# Reading a nanobody interface on a plasmid stabilization protein

A histidine stands on one helix of this Pseudomonadota plasmid stabilization protein, with a glutamine one turn away and an aspartate next door. The binder was a 117-residue nanobody, numbered sequentially along its chain.

Target: MRHFFSAEALSDLQRLHDFIAQENPAAASHVARELLDGISGLRRFPRMGKRVVIAPEQQAPDEIRDWLTGNYIVRYLILDDRIIILRIWHGKEDRG

Starting nanobody: EVQLVESGGGLVQPGGSLRLSCVGSGRISNIFFVGWYRQAPGQEPEFLARIFIFGNTYYADSVKGRFTISRDLAKSTVYLQMDYLKPEDTAVYYCNALLIDDGGEAWGQGTQVTVSS

The predicted pose of the binder on its target:
Amino acid sequence: MRHFFSAEALSDLQRLHDFIAQENPAAASHVARELLDGISGLRRFPRMGKRVVIAPEQQAPDEIRDWLTGNYIVRYLILDDRIIILRIWHGKEDRG
Amino acid sequence: EVQLVESGGGLVQPGGSLRLSCVGSGRISNIFFVGWYRQAPGQEPEFLARIFIFGNTYYADSVKGRFTISRDLAKSTVYLQMDYLKPEDTAVYYCNALLIDDGGEAWGQGTQVTVSS
């Protein structure tokens, strides 16, 4: 099983890097590395993330999951032969 | 696999300029960013500049206004333009890349820059 990033997910990762770099430039690439390494691990246990809740009493398809790691949320789509990374947020961000 | 090769280093007088090149080969579509670091003897490596997959750049404060990172996608090459060079800029300069698929890094072997009268 392989994984791929949407253009939006790559843009999210860059935004998150830039935010960290404002406070600690040396830490910014470390966080990006840890996120990318952790995301690569989703291939081994694709369903370890939680189902996404779109609204009260409304959930996304079971194939769309959120994986929480530290202060970050990774939203991804599970397909038969691959995972697509859809979005990445900091837990205190407005996802909407 | 990504391989990086630096070039363009050399001896330059204070106040002079150099342009370093970092040529990538292999699975270069797997690169999230390319960055430049330098290391003088007996010192820790120092981050200088970074250019991301979408073209955005970031600079260390120590080199803002003097160094410019850029790229030529057709040549798979990232450049570091260094202006107003000072003896304190003497170091081995390295490029590196952060890889999308696993957060791994690729490093070049380095190119020597010497700023001396």

All structures and outcomes here reflect a computational view of the interface, with nothing measured in a lab. Each variant was compared with the reference, meaning the best design so far.

## F to I at position 52, D to P at position 101

This pair was expected to reduce affinity and was dropped. In CDR2, I52 still lay against target Q14 and H17, while P101 in CDR3 kept the backbone hydrogen bond to target H3 and added packing. Binder Y58, however, lost its hold on target P25 and the A21 backbone, which may have outweighed the gains.

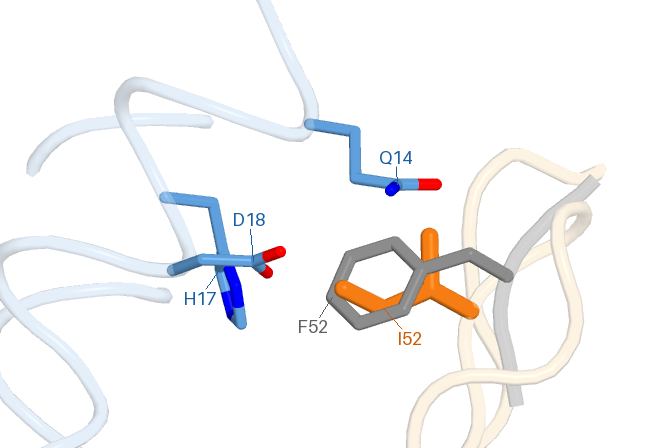
F to I at position 52 near target Q14, H17 and D18, with the old side chain gray, the new one orange and the target blue. Throughout, dashed lines are the polar contacts of just the one model drawn; some don't hold up in repeat predictions, and the text doesn't count them.

## R to T at position 50, D to A at position 101

A much weaker binder was expected, with no reliable docking arrangement. Binder R50 had hydrogen-bonded to target H17, a reach that threonine probably could not match, though the mutations were not separated.

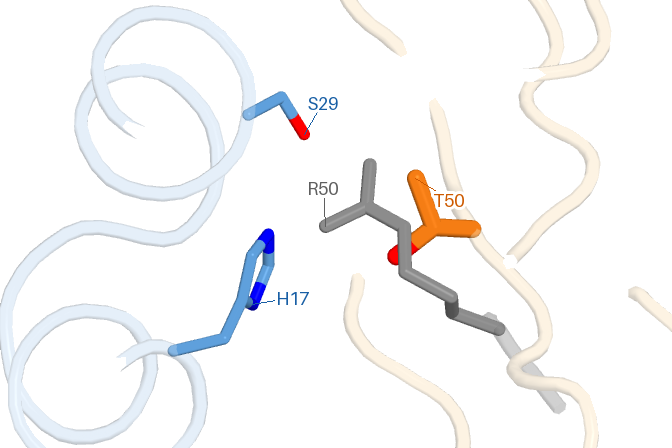
R to T at position 50, with target H17 and S29.

## F to S at position 33, Y to F at position 58

Expected affinity fell sharply, and the complex could not be placed with confidence. Binder F33 in CDR1 had only grazed target S29, while Y58 had hydrogen-bonded to the target A21 backbone. Losing either the ring at 33 or the hydroxyl at 58 might have mattered.

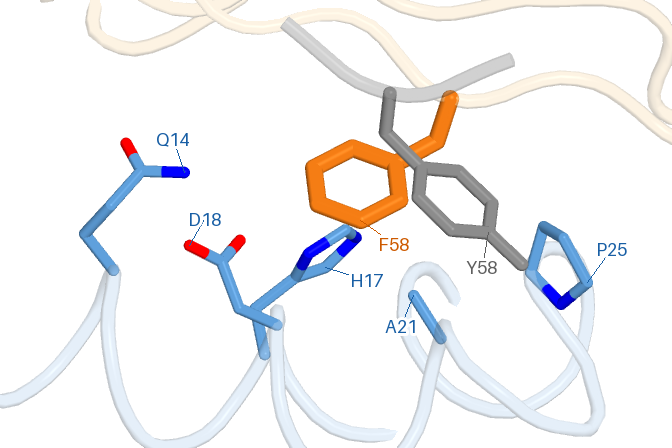
Y to F at position 58, with target Q14, H17, D18, A21 and P25.

## F to Y at position 33, Y to F at position 58

This variant was expected to be a stronger binder and became the reference. Binder Y33 hydrogen-bonded to target S29, and F58 stayed against target A21 without its hydroxyl. Since both variants carried F58, the contrast with the previous one came from tyrosine versus serine at 33.

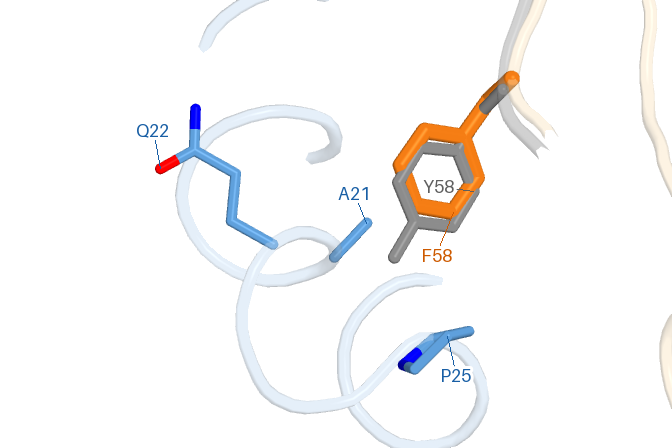
Y to F at position 58, with target A21, Q22 and P25.

## F to L at position 54

The mutation was expected to enhance affinity and was kept. Leucine covered target L10 and S11 as phenylalanine had, while binder I53 gained contact with target L10, and I100 with target L36. The smaller side chain perhaps let the loops settle closer.

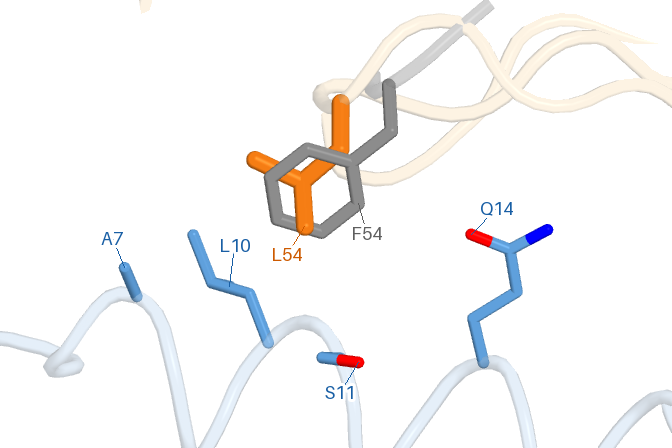
F to L at position 54, with target A7, L10, S11 and Q14.

## R to S at position 50

On its own, this was expected to give a far weaker binder. The hydrogen bond to target H17 vanished and the nanobody shifted, making new framework contacts but pulling binder I53 and L54 off target L10. Arginine's long reach appeared to hold the orientation.

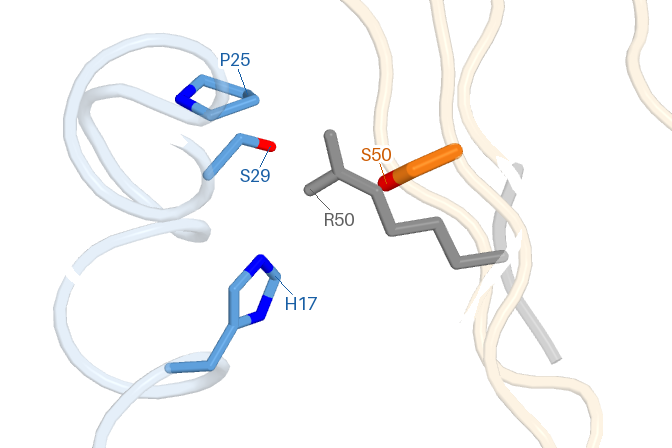
R to S at position 50, with target H17, P25 and S29.

## V to T at position 34, I to L at position 100

Together these were expected to enhance affinity, and both were carried forward. Binder position 34 had no lasting target contact either way. L100 stayed on the hydrophobic target residues F5 and L10 but left L36, and binder D101 lost its bond to target H3. The contacts did not explain the gain.

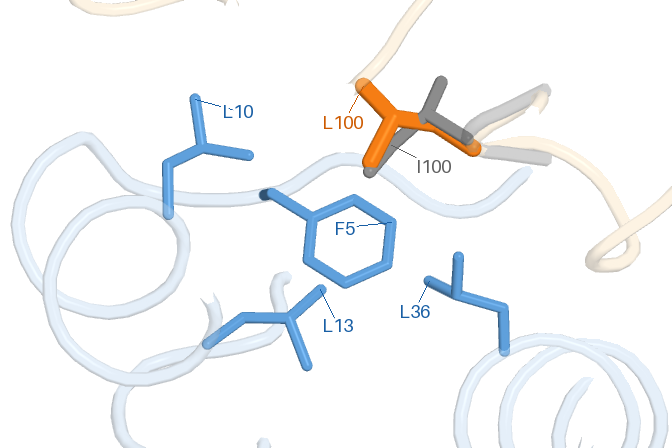
I to L at position 100, with target F5, L10, L13 and L36.

## F to H at position 52

Histidine was expected to make a weaker binder. It retained packing on target Q14 and H17 and added hydrogen bonds to H17 and D18, but binder I53 and L54 came away from target L10. The polar gains apparently did not cover that loss.

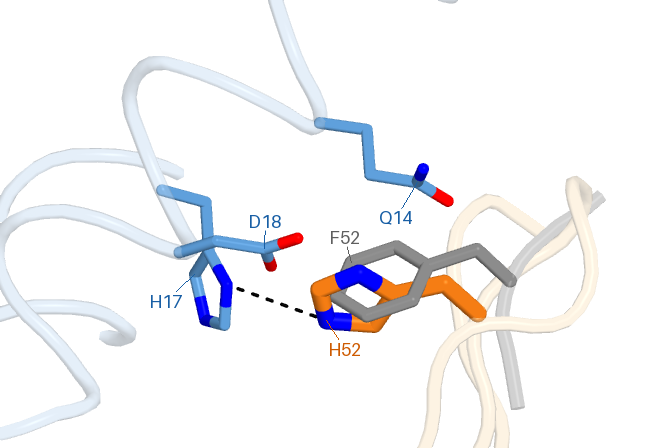
F to H at position 52, with target Q14, H17 and D18.

## N to D at position 56, L to W at position 99, L to R at position 100

This trio was expected to reduce affinity greatly. Binder D56 gained a hydrogen bond to target Q14, and W99, like the leucine before it, only brushed target L36. R100 kept target F5 but lost L10. Putting charge on that greasy patch was a plausible cause, though not an isolated one.

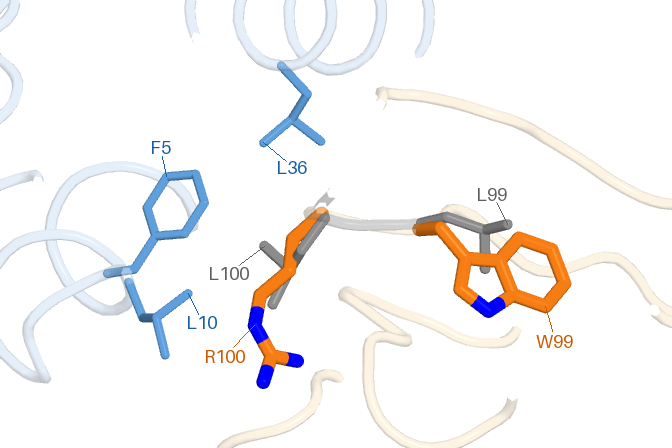
L to R at position 100 and L to W at position 99, with target F5, L10 and L36.

## I to T at position 28, I to L at position 53

The expectation was a weaker binder. Binder position 28 stayed clear of the target, and L53 touched target L10 as isoleucine had. Elsewhere, binder F58 lost target Q22 while the D101 backbone bonded to target R43, leaving no clear explanation.

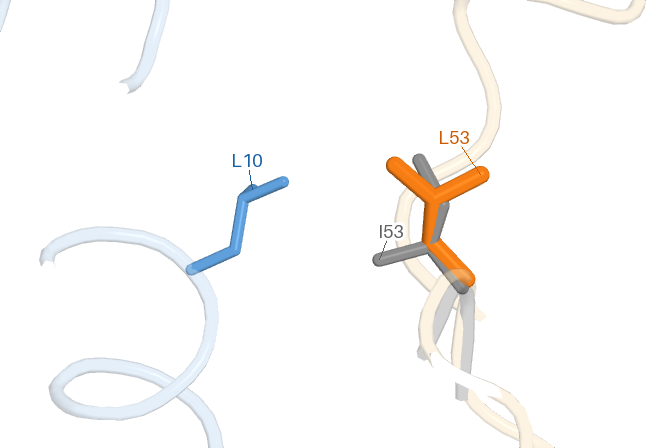
I to L at position 53, with target L10.

## Y to S at position 33, D to N at position 101, E to D at position 105

A large drop in affinity was expected. Binder S33 lost the bond to target S29, the shorter D105 lost the salt bridge to target R33, and R50 let go of target H17. New contacts, from binder N101 to target H3 and binder D102 to target R43, seemed poor compensation.

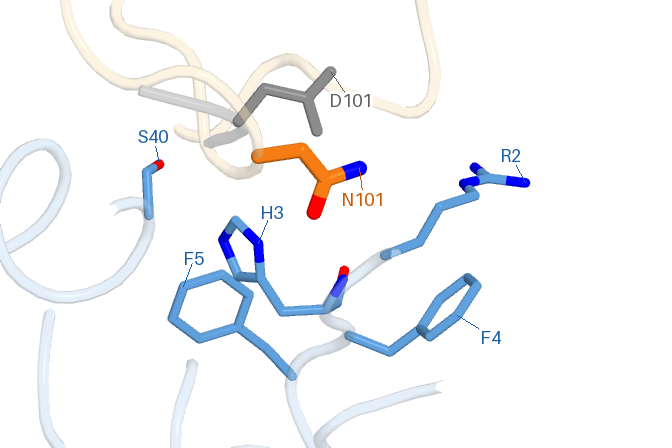
D to N at position 101, with target R2, H3, F4, F5 and S40.

## N to S at position 56

Affinity was expected to stay about the same, so the reference stood. Serine traded packing on target Q14 for a hydrogen bond to it, apparently an even exchange.

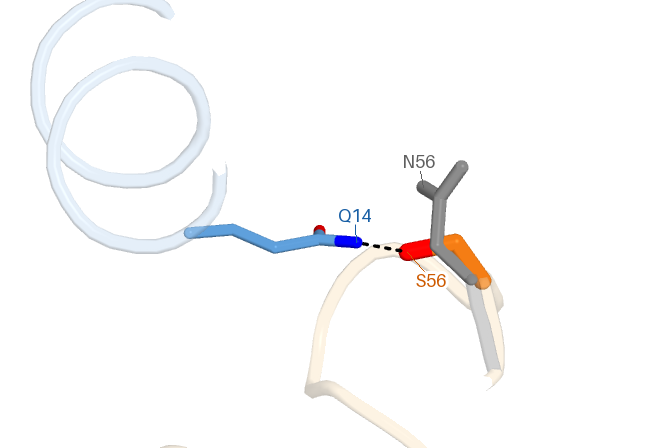
N to S at position 56, with target Q14.

## L to T at position 54, F to P at position 58

These mutations were expected to reduce affinity. Binder T54 kept target L10 and exchanged S11 for a hydrogen bond to Q14. P58 gave up the ring's packing on target A21 and Q22, and framework F47 left target P25, suggesting a loosened edge.

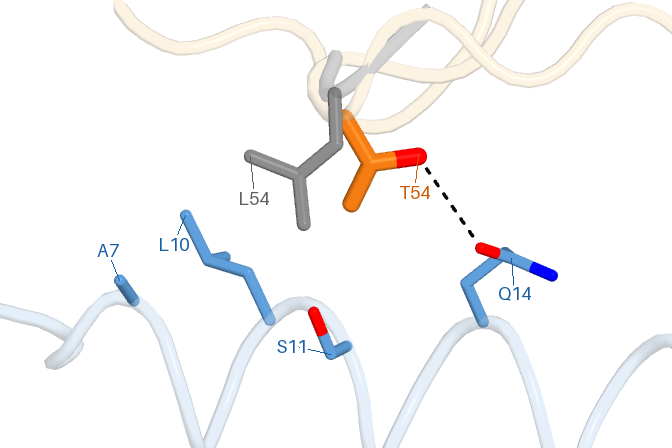
L to T at position 54, with target A7, L10, S11 and Q14.

## L to Q at position 98, D to S at position 102

This variant was expected to be a weaker binder. Binder Q98 retained target R33 and L36 but lost A32, and Y33 lost its bond to target S29. Position 102 remained marginal, so a polar amide on a largely nonpolar surface was the likelier problem.

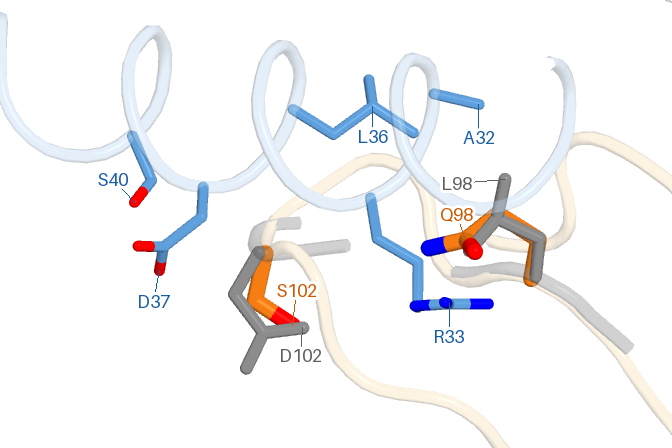
L to Q at position 98 and D to S at position 102, with target A32, R33, L36, D37 and S40.

## F to V at position 52, I to L at position 53, N to S at position 56

The combination was expected to be a stronger binder and became the reference. Binder V52 kept target Q14 but vacated H17, which binder F32 and Y33 now contacted. L53 stayed on target L10 and added a backbone bond to Q14, while S56 bonded to target Q14 and D18. Neither L53 nor S56 had come with a gain earlier, so the three may have worked jointly.

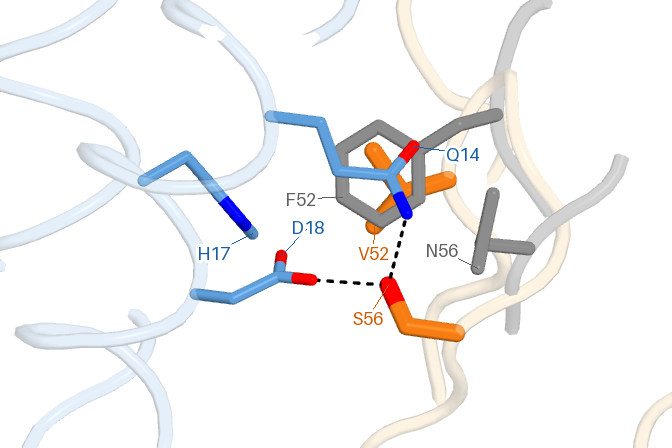
F to V at position 52 and N to S at position 56, with target Q14, H17 and D18.

## V to D at position 52, D to T at position 102

Here a much weaker binder was expected. Binder D52 hydrogen-bonded to target Q14 but brought negative charge near target D18, and S56 lost its own bond to Q14. With position 102 still peripheral, repulsion was the probable cause.

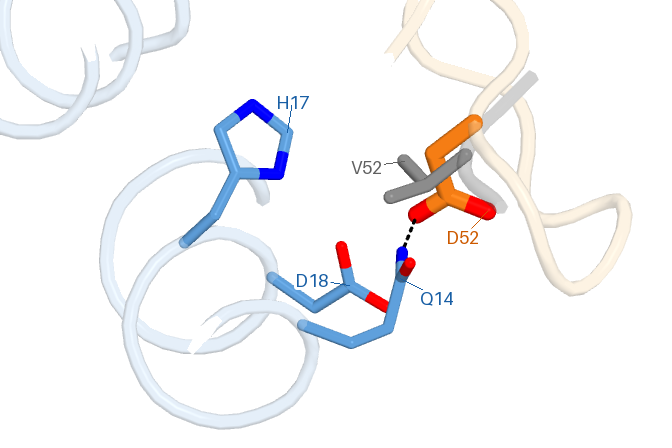
V to D at position 52, with target Q14, H17 and D18.

## F to L at position 32

Leucine was expected to reduce affinity. The binder's ring had spanned target L13, Q14 and H17, whereas L32 only skimmed target L13, A32 and L36. Binder S56 also lost its bond to target Q14. The site seemed to need the ring's breadth.

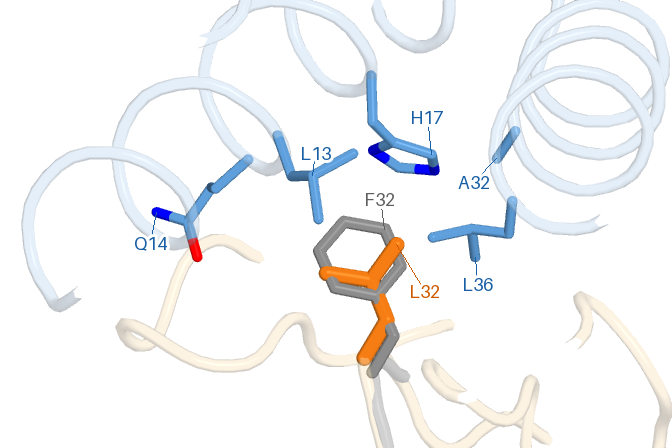
F to L at position 32, with target L13, Q14, H17, A32 and L36.

## What this target wants from a binder

The best design was the variant that introduced V52, L53 and S56, which also inherited Y33, T34, L54, F58 and L100. It had a confidently modelled interface and was expected to be a far stronger binder than the start.

Final nanobody: EVQLVESGGGLVQPGGSLRLSCVGSGRISNIFYTGWYRQAPGQEPEFLARIVLLGSTFYADSVKGRFTISRDLAKSTVYLQMDYLKPEDTAVYYCNALLLDDGGEAWGQGTQVTVSS

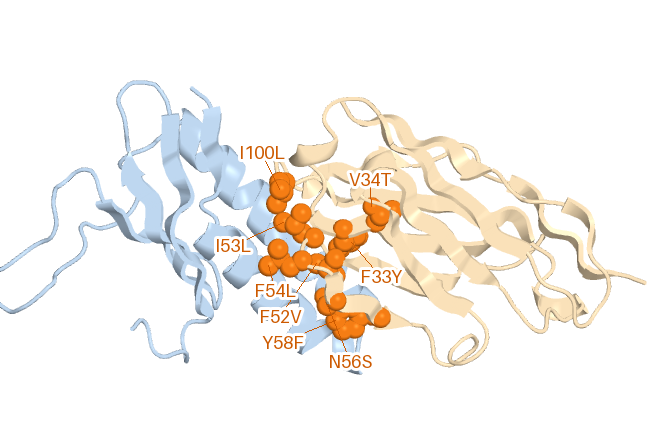
The final complex, with the target pale blue, the binder pale orange and side chains that differ from the start as orange spheres.

The predictions favored surrounding target H17 with binder R50 for hydrogen bonding and aromatic rings at 32, 33 and 58, with Y33 also reaching target S29. Near target Q14 and D18, they favored a compact V52 combined with L53 and a small polar S56. Leucines suited the rest: binder 54 by target S11, 98 by target A32 and L36, and 100 by target F5 and L10. Binder E105 supplied the salt bridge to target R33.

The predictions disfavored shortening R50 or F32 and, with less certainty because the mutations were combined, serine at 33, aspartate at 52 or 105, proline at 58 and polar residues at 98 or 100. An extra hydrogen bond did not reliably raise expected affinity, especially when packing was lost with it.